# A nanobody against a DUF5329 family protein

The target was a DUF5329 family protein from Spartinivicinus, possibly a single domain of it: MDSMINRWVLLVASMFVLVSPTQASEQFANEVRYLKQQVKDTHCRFLYNGKQYQPAAMLDYIERKQTVFKDDISNAEEFIVLTASRSAKTGQPLKIQCPGKPAMKTKGWLLDKLQTYRLMSQSVAN

The starting binder was a nanobody of 113 residues: EVQLVESGGGVVQPGGSLRLSCVASRIIPNLFGMAWYRQTPGNQRDWLATITKSGRTSYADSVKGRFTVSRDNAKNTVYLQMNSLRPEDTALYYCRDFGNDYWGQGTLVTVSS

Predicted starting complex, target first:
Amino acid sequence: MDSMINRWVLLVASMFVLVSPTQASEQFANEVRYLKQQVKDTHCRFLYNGKQYQPAAMLDYIERKQTVFKDDISNAEEFIVLTASRSAKTGQPLKIQCPGKPAMKTKGWLLDKLQTYRLMSQSVAN
Amino acid sequence: EVQLVESGGGVVQPGGSLRLSCVASRIIPNLFGMAWYRQTPGNQRDWLATITKSGRTSYADSVKGRFTVSRDNAKNTVYLQMNSLRPEDTALYYCRDFGNDYWGQGTLVTVSS
Repeated sequence: MDSMINRWVLLVASMFVLVSPTQASEQFANEVRYLKQQVKDTHCRFLYNGKQYQPAAMLDYIERKQTVFKDDISNAEEFIVLTASRSAKTGQPLKIQCPGKPAMKTKGWLLDKLQTYRLMSQSVAN
Repeated sequence: EVQLVESGGGVVQPGGSLRLSCVASRIIPNLFGMAWYRQTPGNQRDWLATITKSGRTSYADSVKGRFTVSRDNAKNTVYLQMNSLRPEDTALYYCRDFGNDYWGQGTLVTVSS
């Protein structure tokens, strides 16, 4: 009698440990992968430190900063801010310039991509 | 509006020391980390030192070994300890949170005999 009640209580308590860090970890990894892919695949150029850079060079820059800040990045917004938003040397914003358009801040460009990804991911999951 | 407030600047002789403070108002929490910069007239701001959310630090070569950045999370304050000051350290000093585009007024450091 009492052992069956205790087994049921244990099952309910086990179900209350539901929020899996692996799901949050997978979402973060997928978002970073998507953001890096947007940088890799763009036709735009990146402007920082008074120079213009190709997507491959910007991706290398992002990956180096990701290593430097690995202990401070736990979500995609932190990834964007810490790896792709400002020149470490001057504090000036990193910019992206697409053909035929004025330059804009890389931070804003990546945040827009992140929002698009999240909306697409929610739509697929439903 | 939200402000970063730098303080602790002043006049000091070569070889002297100063400690600068950077306090974020309650409106701009220190979410990402802070960096120190300095600026002389007619020049861009130069990066000096960084302290991250996790407490990791890095320094420009020009100040490494002389300057130390630290933080007091309870006071939402970042410090720059400046030792062995030289005349070329004379500048307006600024702090900035990584997540914000705001600059404060800065604090003036003058190193002269």

The site had a helical part, where target V68, F69, V81 and L82 lay among D71, D72, E78 and K107, and a loop part that included target S85 to G91, P93 and K105. The nanobody initially met the helices mainly with CDR1 and CDR2 and the loops with its framework, while CDR3 reached both. Residues are numbered sequentially along each chain, without an antibody numbering scheme.

All structures and binding changes were computed by a model, and none was measured. Each mutant was made from the best design so far, the incumbent, and compared with it. Every substitution was in the binder.

## CDR1 and CDR2 at the helices

G33R lowered predicted affinity. The CDR1 glycine had made no steady contact, and the arginine mutant could not be placed on the target with confidence. A buried positive charge would be costly, but there were no reliable contacts to test that explanation. The starting design remained the incumbent.

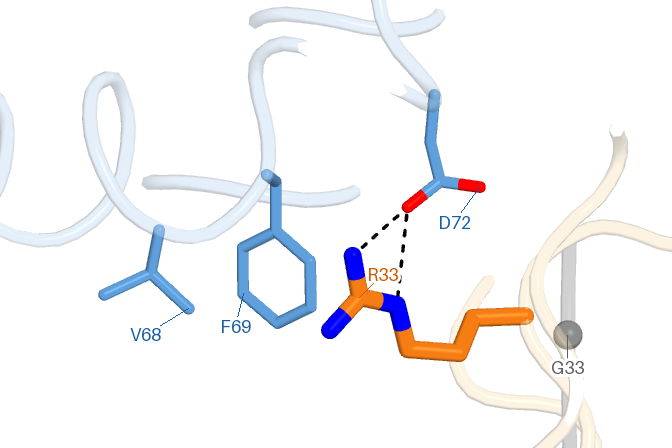
G33R beside target V68, F69 and D72, with the old side chain in gray, the new in orange and target residues in blue. In every panel, a dashed line is a polar contact in that particular model; a bond that most other predictions lack is treated as absent in the text.

R56W was predicted to improve binding. In CDR2, the arginine had lain against target V68, hydrogen-bonded to its backbone and formed a salt bridge with target D72. Tryptophan gave up those polar links but covered both target V68 and F69, while binder S54 gained contact with target D71. A broad aromatic face probably suited this hydrophobic patch better than an exposed ion pair. The mutant became the incumbent.

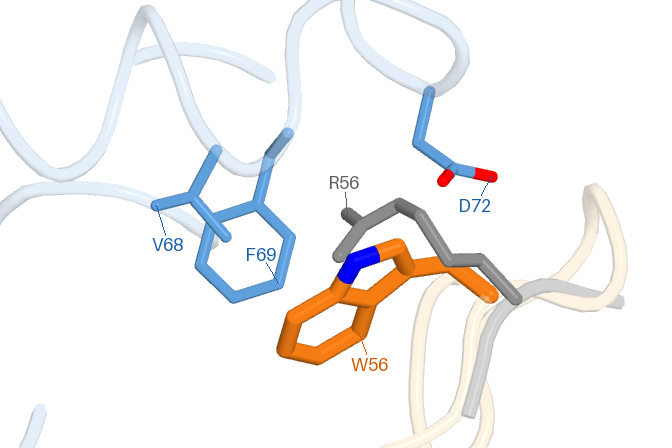
R56W with target V68, F69 and D72.

## CDR3 and its partners across the site

The combination of T52V, G99Y and N100E was expected to be a weaker binder, and it had no dependable pose. Valine removed the CDR2 hydroxyl that had bonded to target D72. In CDR3, G99 and N100 had made backbone hydrogen bonds to target K107 and R86, which new side chains could disturb by reshaping the loop. The individual effects could not be separated.

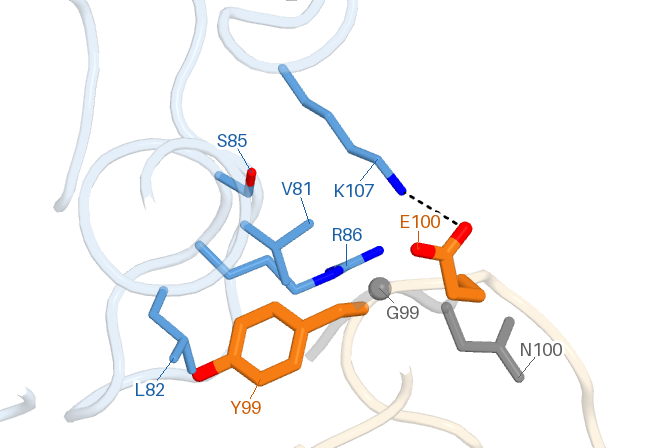
G99Y and N100E near target V81, L82, R86 and K107.

F32L, S58N and G99S together raised predicted affinity. Leucine rested on target E78 and V81 as phenylalanine had, and serine kept the backbone hydrogen bond to target K107. Position 58 in CDR2 made no lasting contact before or after. The contacts therefore did not explain the gain, but all three substitutions were carried forward.

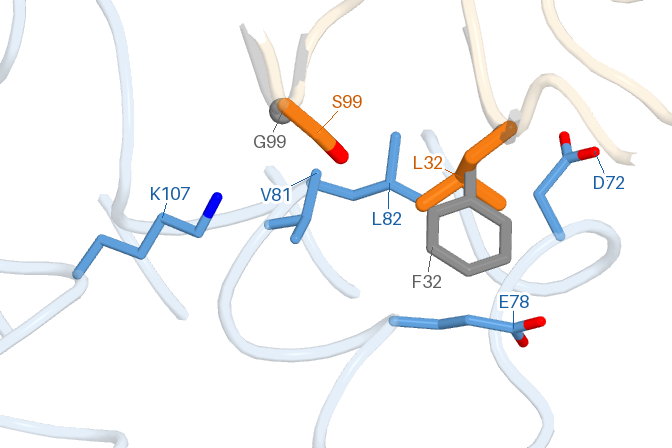
F32L and G99S with target E78, V81, L82 and K107.

For N100Q with D101W, the predicted effect was strongly negative, and the model found no convincing complex. D101 in CDR3 had formed salt bridges with target R86 and K105, which tryptophan could not replace. Losing that charge was a plausible cause, although glutamine might also have upset the backbone bond from position 100 to target R86.

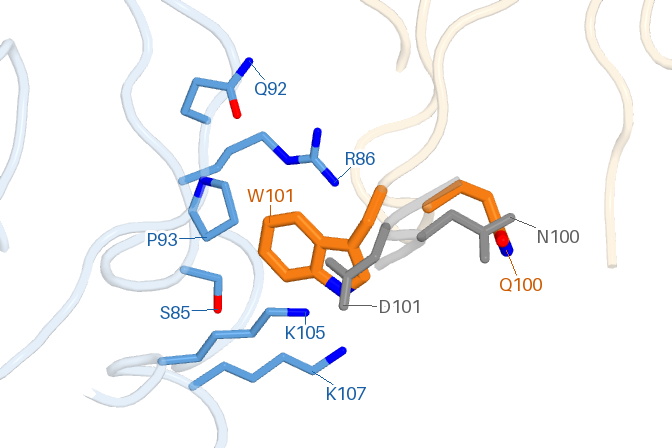
N100Q and D101W near target R86, K105 and K107.

P29S, T52S and F98L left predicted affinity essentially unchanged. Position 29 in CDR1 stayed clear of the target. Serine at 52 packed less but kept the hydrogen bond to target D72, and leucine at 98 in CDR3 touched target F69 as well as L82. Binder D101 and W103 gained packing on the target loop, while binder R96 and N100 lost hydrogen bonds to it. These changes may have offset one another, and the incumbent was retained.

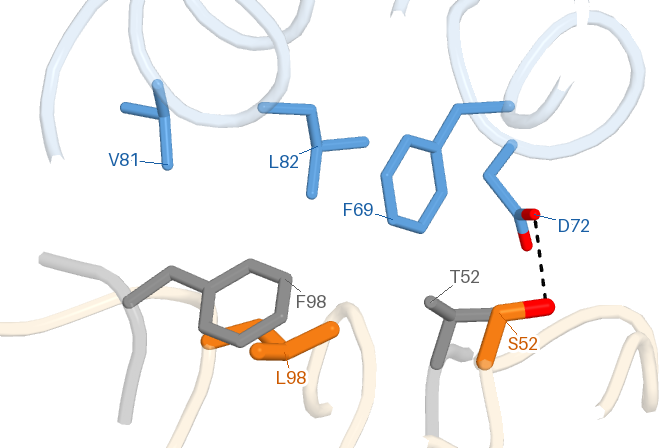
T52S and F98L with target F69, D72, V81 and L82.

L32N, T52I and R96E were predicted to impair binding. The charge reversal in CDR3 turned a close approach of like charges into a salt bridge with target R86, though a hydrogen bond to the backbone of target G91 was lost. Isoleucine reached target L82 but could not hydrogen-bond to D72, and asparagine left target E78 and V81 for L82. The pose shifted, rearranging the framework contacts of binder Y37 and W47. A new ion pair apparently could not pay for the other changes.

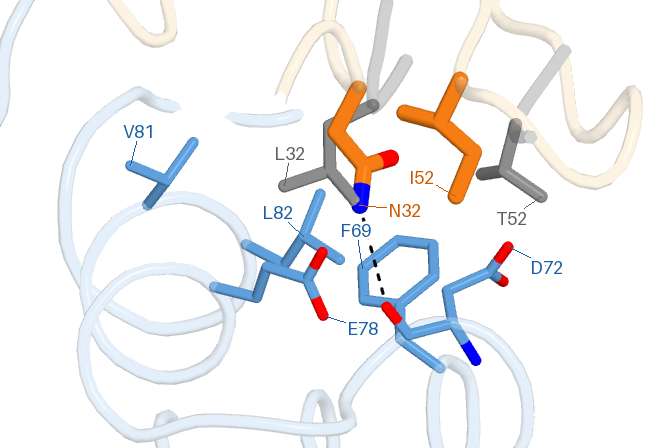
L32N and T52I among target F69, D72, E78, V81 and L82.

## Polar contacts and the hydrophobic center

Predicted affinity was much lower with S54V, S99D and D101S, and no reliable pose emerged. S54 had touched target D71 and bonded to D72 through both backbone and side chain, whereas valine had no hydroxyl to offer. Serine at 101 removed the charge paired with target R86 and K105. Either loss could have mattered, as could the new acid at 99, whose backbone had bonded to target K107.

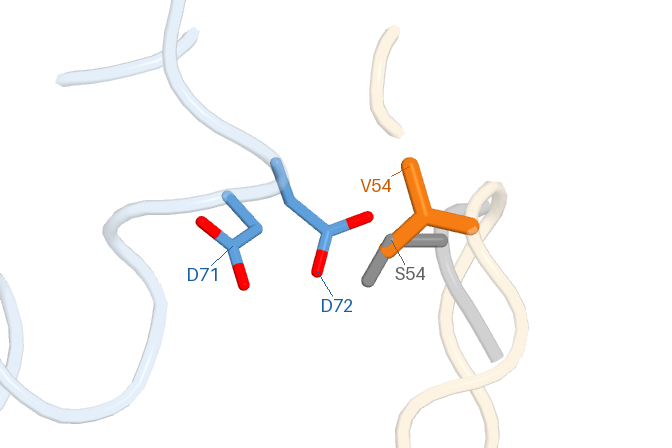
S54V beside target D71 and D72.

The mutant carrying L32I, N100Y and D101H was expected to bind far more weakly. Isoleucine kept the hydrophobic character of the residue facing target E78 and V81, while the CDR3 substitutions put rings beside target R86 and again removed the aspartate. Charge loss was a reasonable suspect, but the placement was too uncertain to confirm it.

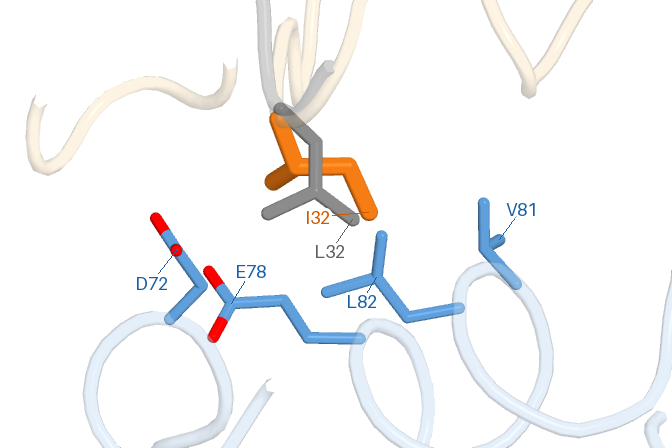
L32I with target D72, E78, V81 and L82.

L32D with F98S had a large negative predicted effect and gave no trustworthy complex. Leucine had packed against target E78 and V81, and phenylalanine against target L82. Both replacements were small and polar, so they probably left the hydrophobic center poorly covered. The aspartate might also have been repelled by target E78.

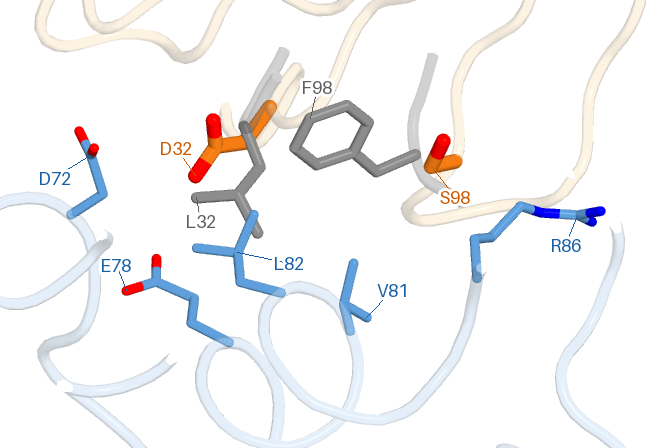
L32D and F98S near target E78, V81, L82 and R86.

K53Y, S54Y and N100D were predicted to impair binding severely, leaving the pose unresolved. In CDR2, K53 had formed a salt bridge with target E78, and both K53 and S54 had hydrogen-bonded to target D72. Adjacent tyrosines may have crowded this turn. Aspartate at 100 might seem a natural partner for target R86, but any benefit was hidden in the combination.

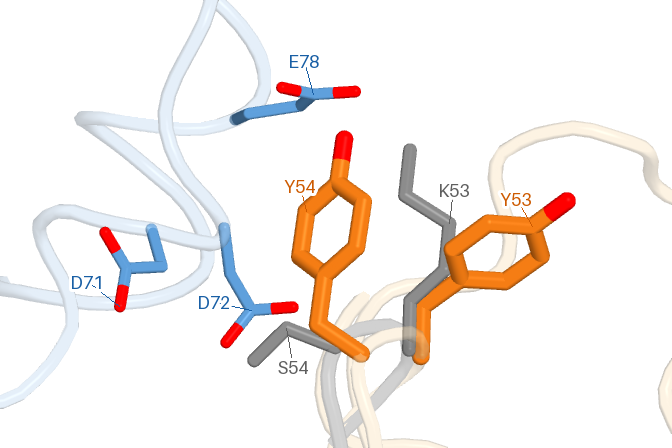
K53Y and S54Y laid onto the incumbent's pose, with target D71, D72 and E78.

L32Y with K53G also gave much lower predicted affinity and no credible pose. Tyrosine placed a ring and a hydroxyl where leucine had met target E78 and V81. Glycine removed the charge facing target E78 and may have loosened the backbone that bonded to D72. Since phenylalanine had been accommodated at 32, ring size alone was an unlikely explanation.

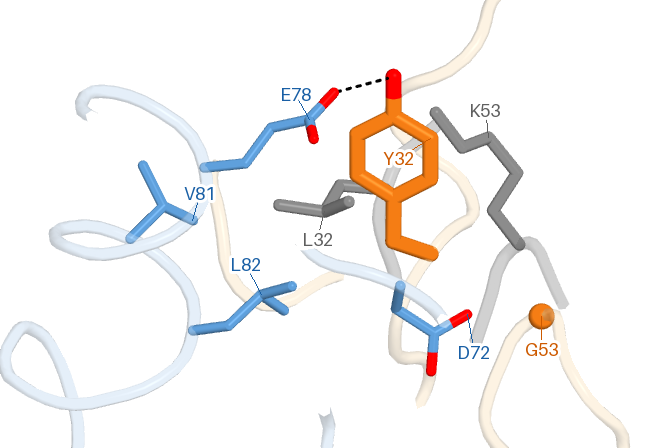
L32Y and K53G near target D72, E78, V81 and L82.

## Around target L82 and R86

G33Y, T50S and F98M were predicted to improve binding greatly. Tyrosine gave position 33 a contact with target L82, previously covered by binder F98. Methionine at 98 instead lay along target R86 and bonded to it through the backbone, while serine at 50 in CDR2 only grazed target A88. The pose shifted, and binder Y37 and W47 lost packing on the target loop.

The tyrosine and methionine may have worked as a pair, one taking over the hydrophobic surface as the other moved to the loop, though neither was tested alone. Position 33 evidently had room for a large residue in this setting. All three substitutions entered the incumbent.

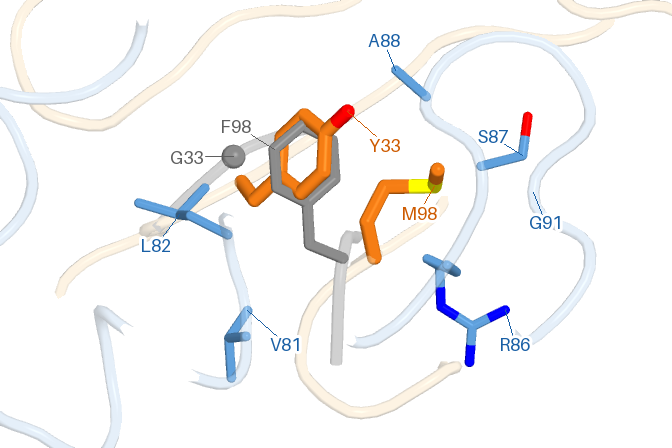
G33Y and F98M with target V81, L82, R86 and A88.

T52L alone lowered predicted affinity. Leucine kept the packing on target F69 and D72 and added L82, but lost the hydrogen bond to D72. Binder N30 and Y33 gained hydrogen bonds, whereas binder W56 left target V68 and binder R96 lost its bond to target G91. Together with the earlier valine, isoleucine and serine mutants, this suggested that a small hydroxyl-bearing residue at 52 was worth more than extra hydrophobic contact.

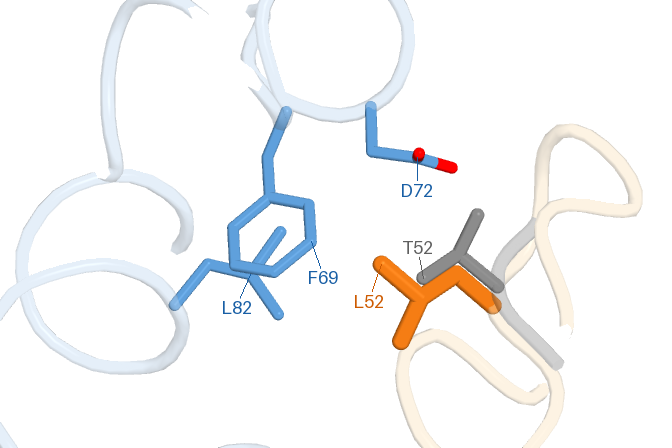
T52L with target F69, D72 and L82.

A far weaker binder was expected from Y33G, S50R and D101F, for which no pose could be assigned with confidence. Glycine withdrew the ring from target L82, arginine introduced a long charged chain near target A88, and phenylalanine removed the salt bridge with target R86. Each was a plausible liability.

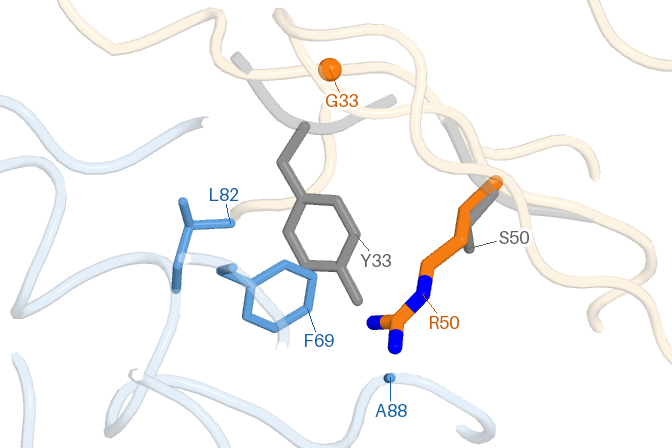
Y33G and S50R laid onto the incumbent's pose, near target F69, L82 and A88.

## The CDR2 turn and the flanks of the site

The predicted effect of S54K, W56F and S99Y was strongly negative. Lysine lay against target D71 and D72 without forming a salt bridge, and only the backbone bond to D72 survived. Phenylalanine still covered target V68 and F69. Tyrosine kept the backbone bond to target K107 and added packing on E77, E78 and V81, while binder D101 gained a salt bridge with K107. However, binder L32 left target V81, and binder K53 and R96 lost their links to target E78 and G91. The missing serine hydroxyl and smaller ring at 56 may have outweighed the additions.

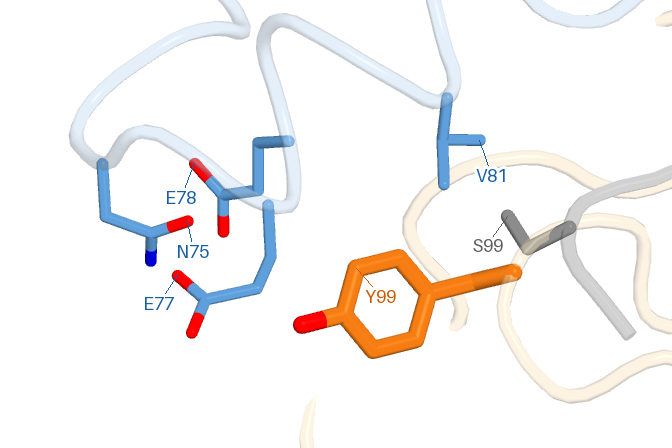
S99Y with target N75, E77, E78 and V81.

L32V, S54N and W56I likewise reduced predicted affinity sharply. Asparagine preserved hydrogen bonding to target D72 and added a bond to the backbone of D71. Valine, however, touched only target E78, where leucine had by now also reached V81 and L82. Isoleucine met target V68 and F69 with a smaller surface than tryptophan. Binder K53, R96 and M98 lost polar links, although binder Y33, W47 and D101 gained contacts. Thinner hydrophobic coverage was one possible cause.

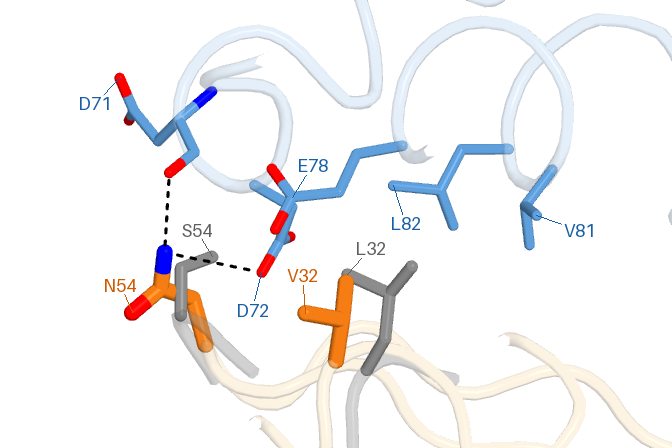
L32V and S54N near target D71, D72, E78, V81 and L82.

R96S with S99T gave higher predicted affinity. Serine replaced a positive charge close to target R86 with a hydrogen bond to it, giving up the bond to target G91. Threonine kept the backbone bond to target K107 and added packing on V81. Binder Y33 reached target F69, and binder Y37 engaged target A88 and G91. Binder L32 left target V81, K53 lost its salt bridge, and M98 lost its backbone bond. Relief of repulsion and the added methyl group could both have helped, and both substitutions were kept.

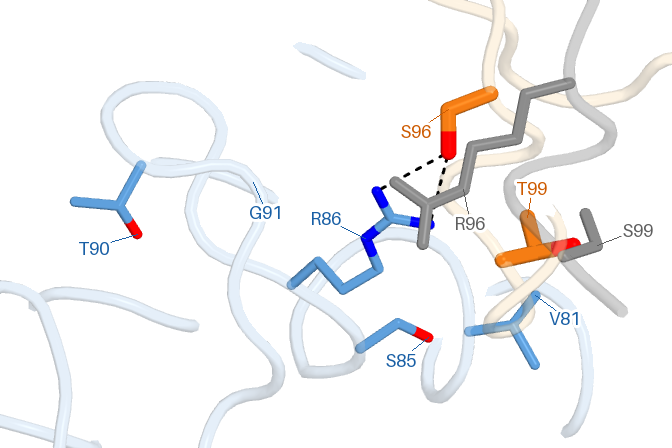
R96S and S99T with target V81, R86, T90 and G91.

L32Y with M98F was predicted to impair binding markedly, and the model could not settle on a complex. Leucine had contacted target E78 and L82, and methionine target R86. Phenylalanine had been tolerated at 98 when position 33 was glycine, so rings at 32, 33 and 98 together may have crowded the center. Tyrosine at 32 could also have been unfavorable by itself.

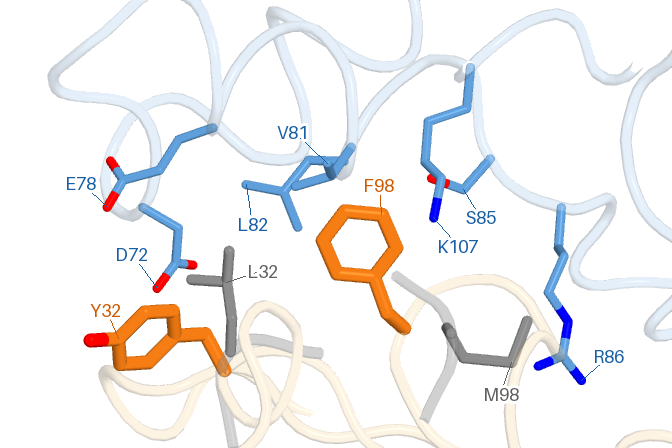
L32Y and M98F laid onto the incumbent's pose, near target E78, V81, L82 and R86.

## What the target favored

The best design was the incumbent produced by R96S and S99T: EVQLVESGGGVVQPGGSLRLSCVASRIIPNLLYMAWYRQTPGNQRDWLASITKSGWTNYADSVKGRFTVSRDNAKNTVYLQMNSLRPEDTALYYCSDMTNDYWGQGTLVTVSS

It differed from the start by F32L, G33Y, T50S, R56W, S58N, R96S, F98M and G99T. Its predicted affinity was much higher, and its interface was modelled with confidence.

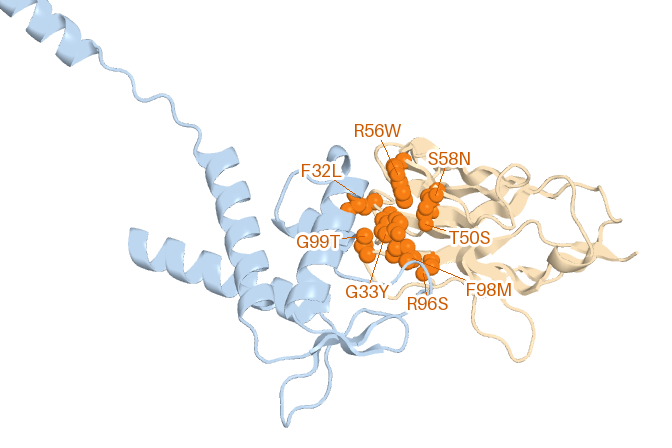
The final complex, with the target in pale blue, the binder in pale orange and side chains that differ from the start as orange spheres.

The predictions favored hydrophobic coverage of the target helices, with binder W56 over V68 and F69, binder Y33 over F69 and L82, binder L32 against E78 and L82, and binder T99 against V81. At target D72 they favored small hydroxyl-bearing residues at binder positions 52 and 54, supported by the backbone of 53 and 54. The preferences for tryptophan over arginine at 56 and threonine over leucine at 52 were the best supported, because each was tested alone.

Around target R86, the favored binder had a small neutral hydrogen-bonding residue at 96, a flexible methionine at 98 and backbone bonds from D97 and N100. Binder T99 and N100 bonded to target K107, and binder D101 paired with target K105. Framework residues Y37, W47 and W103 completed the contact with the target loop.

The predictions argued against arginine at binder position 33 and purely hydrophobic residues at 52. They also disfavored mutants with polar residues or tyrosine at 32, or with any tested replacement of K53, S54, N100 or D101, although those substitutions always came with others.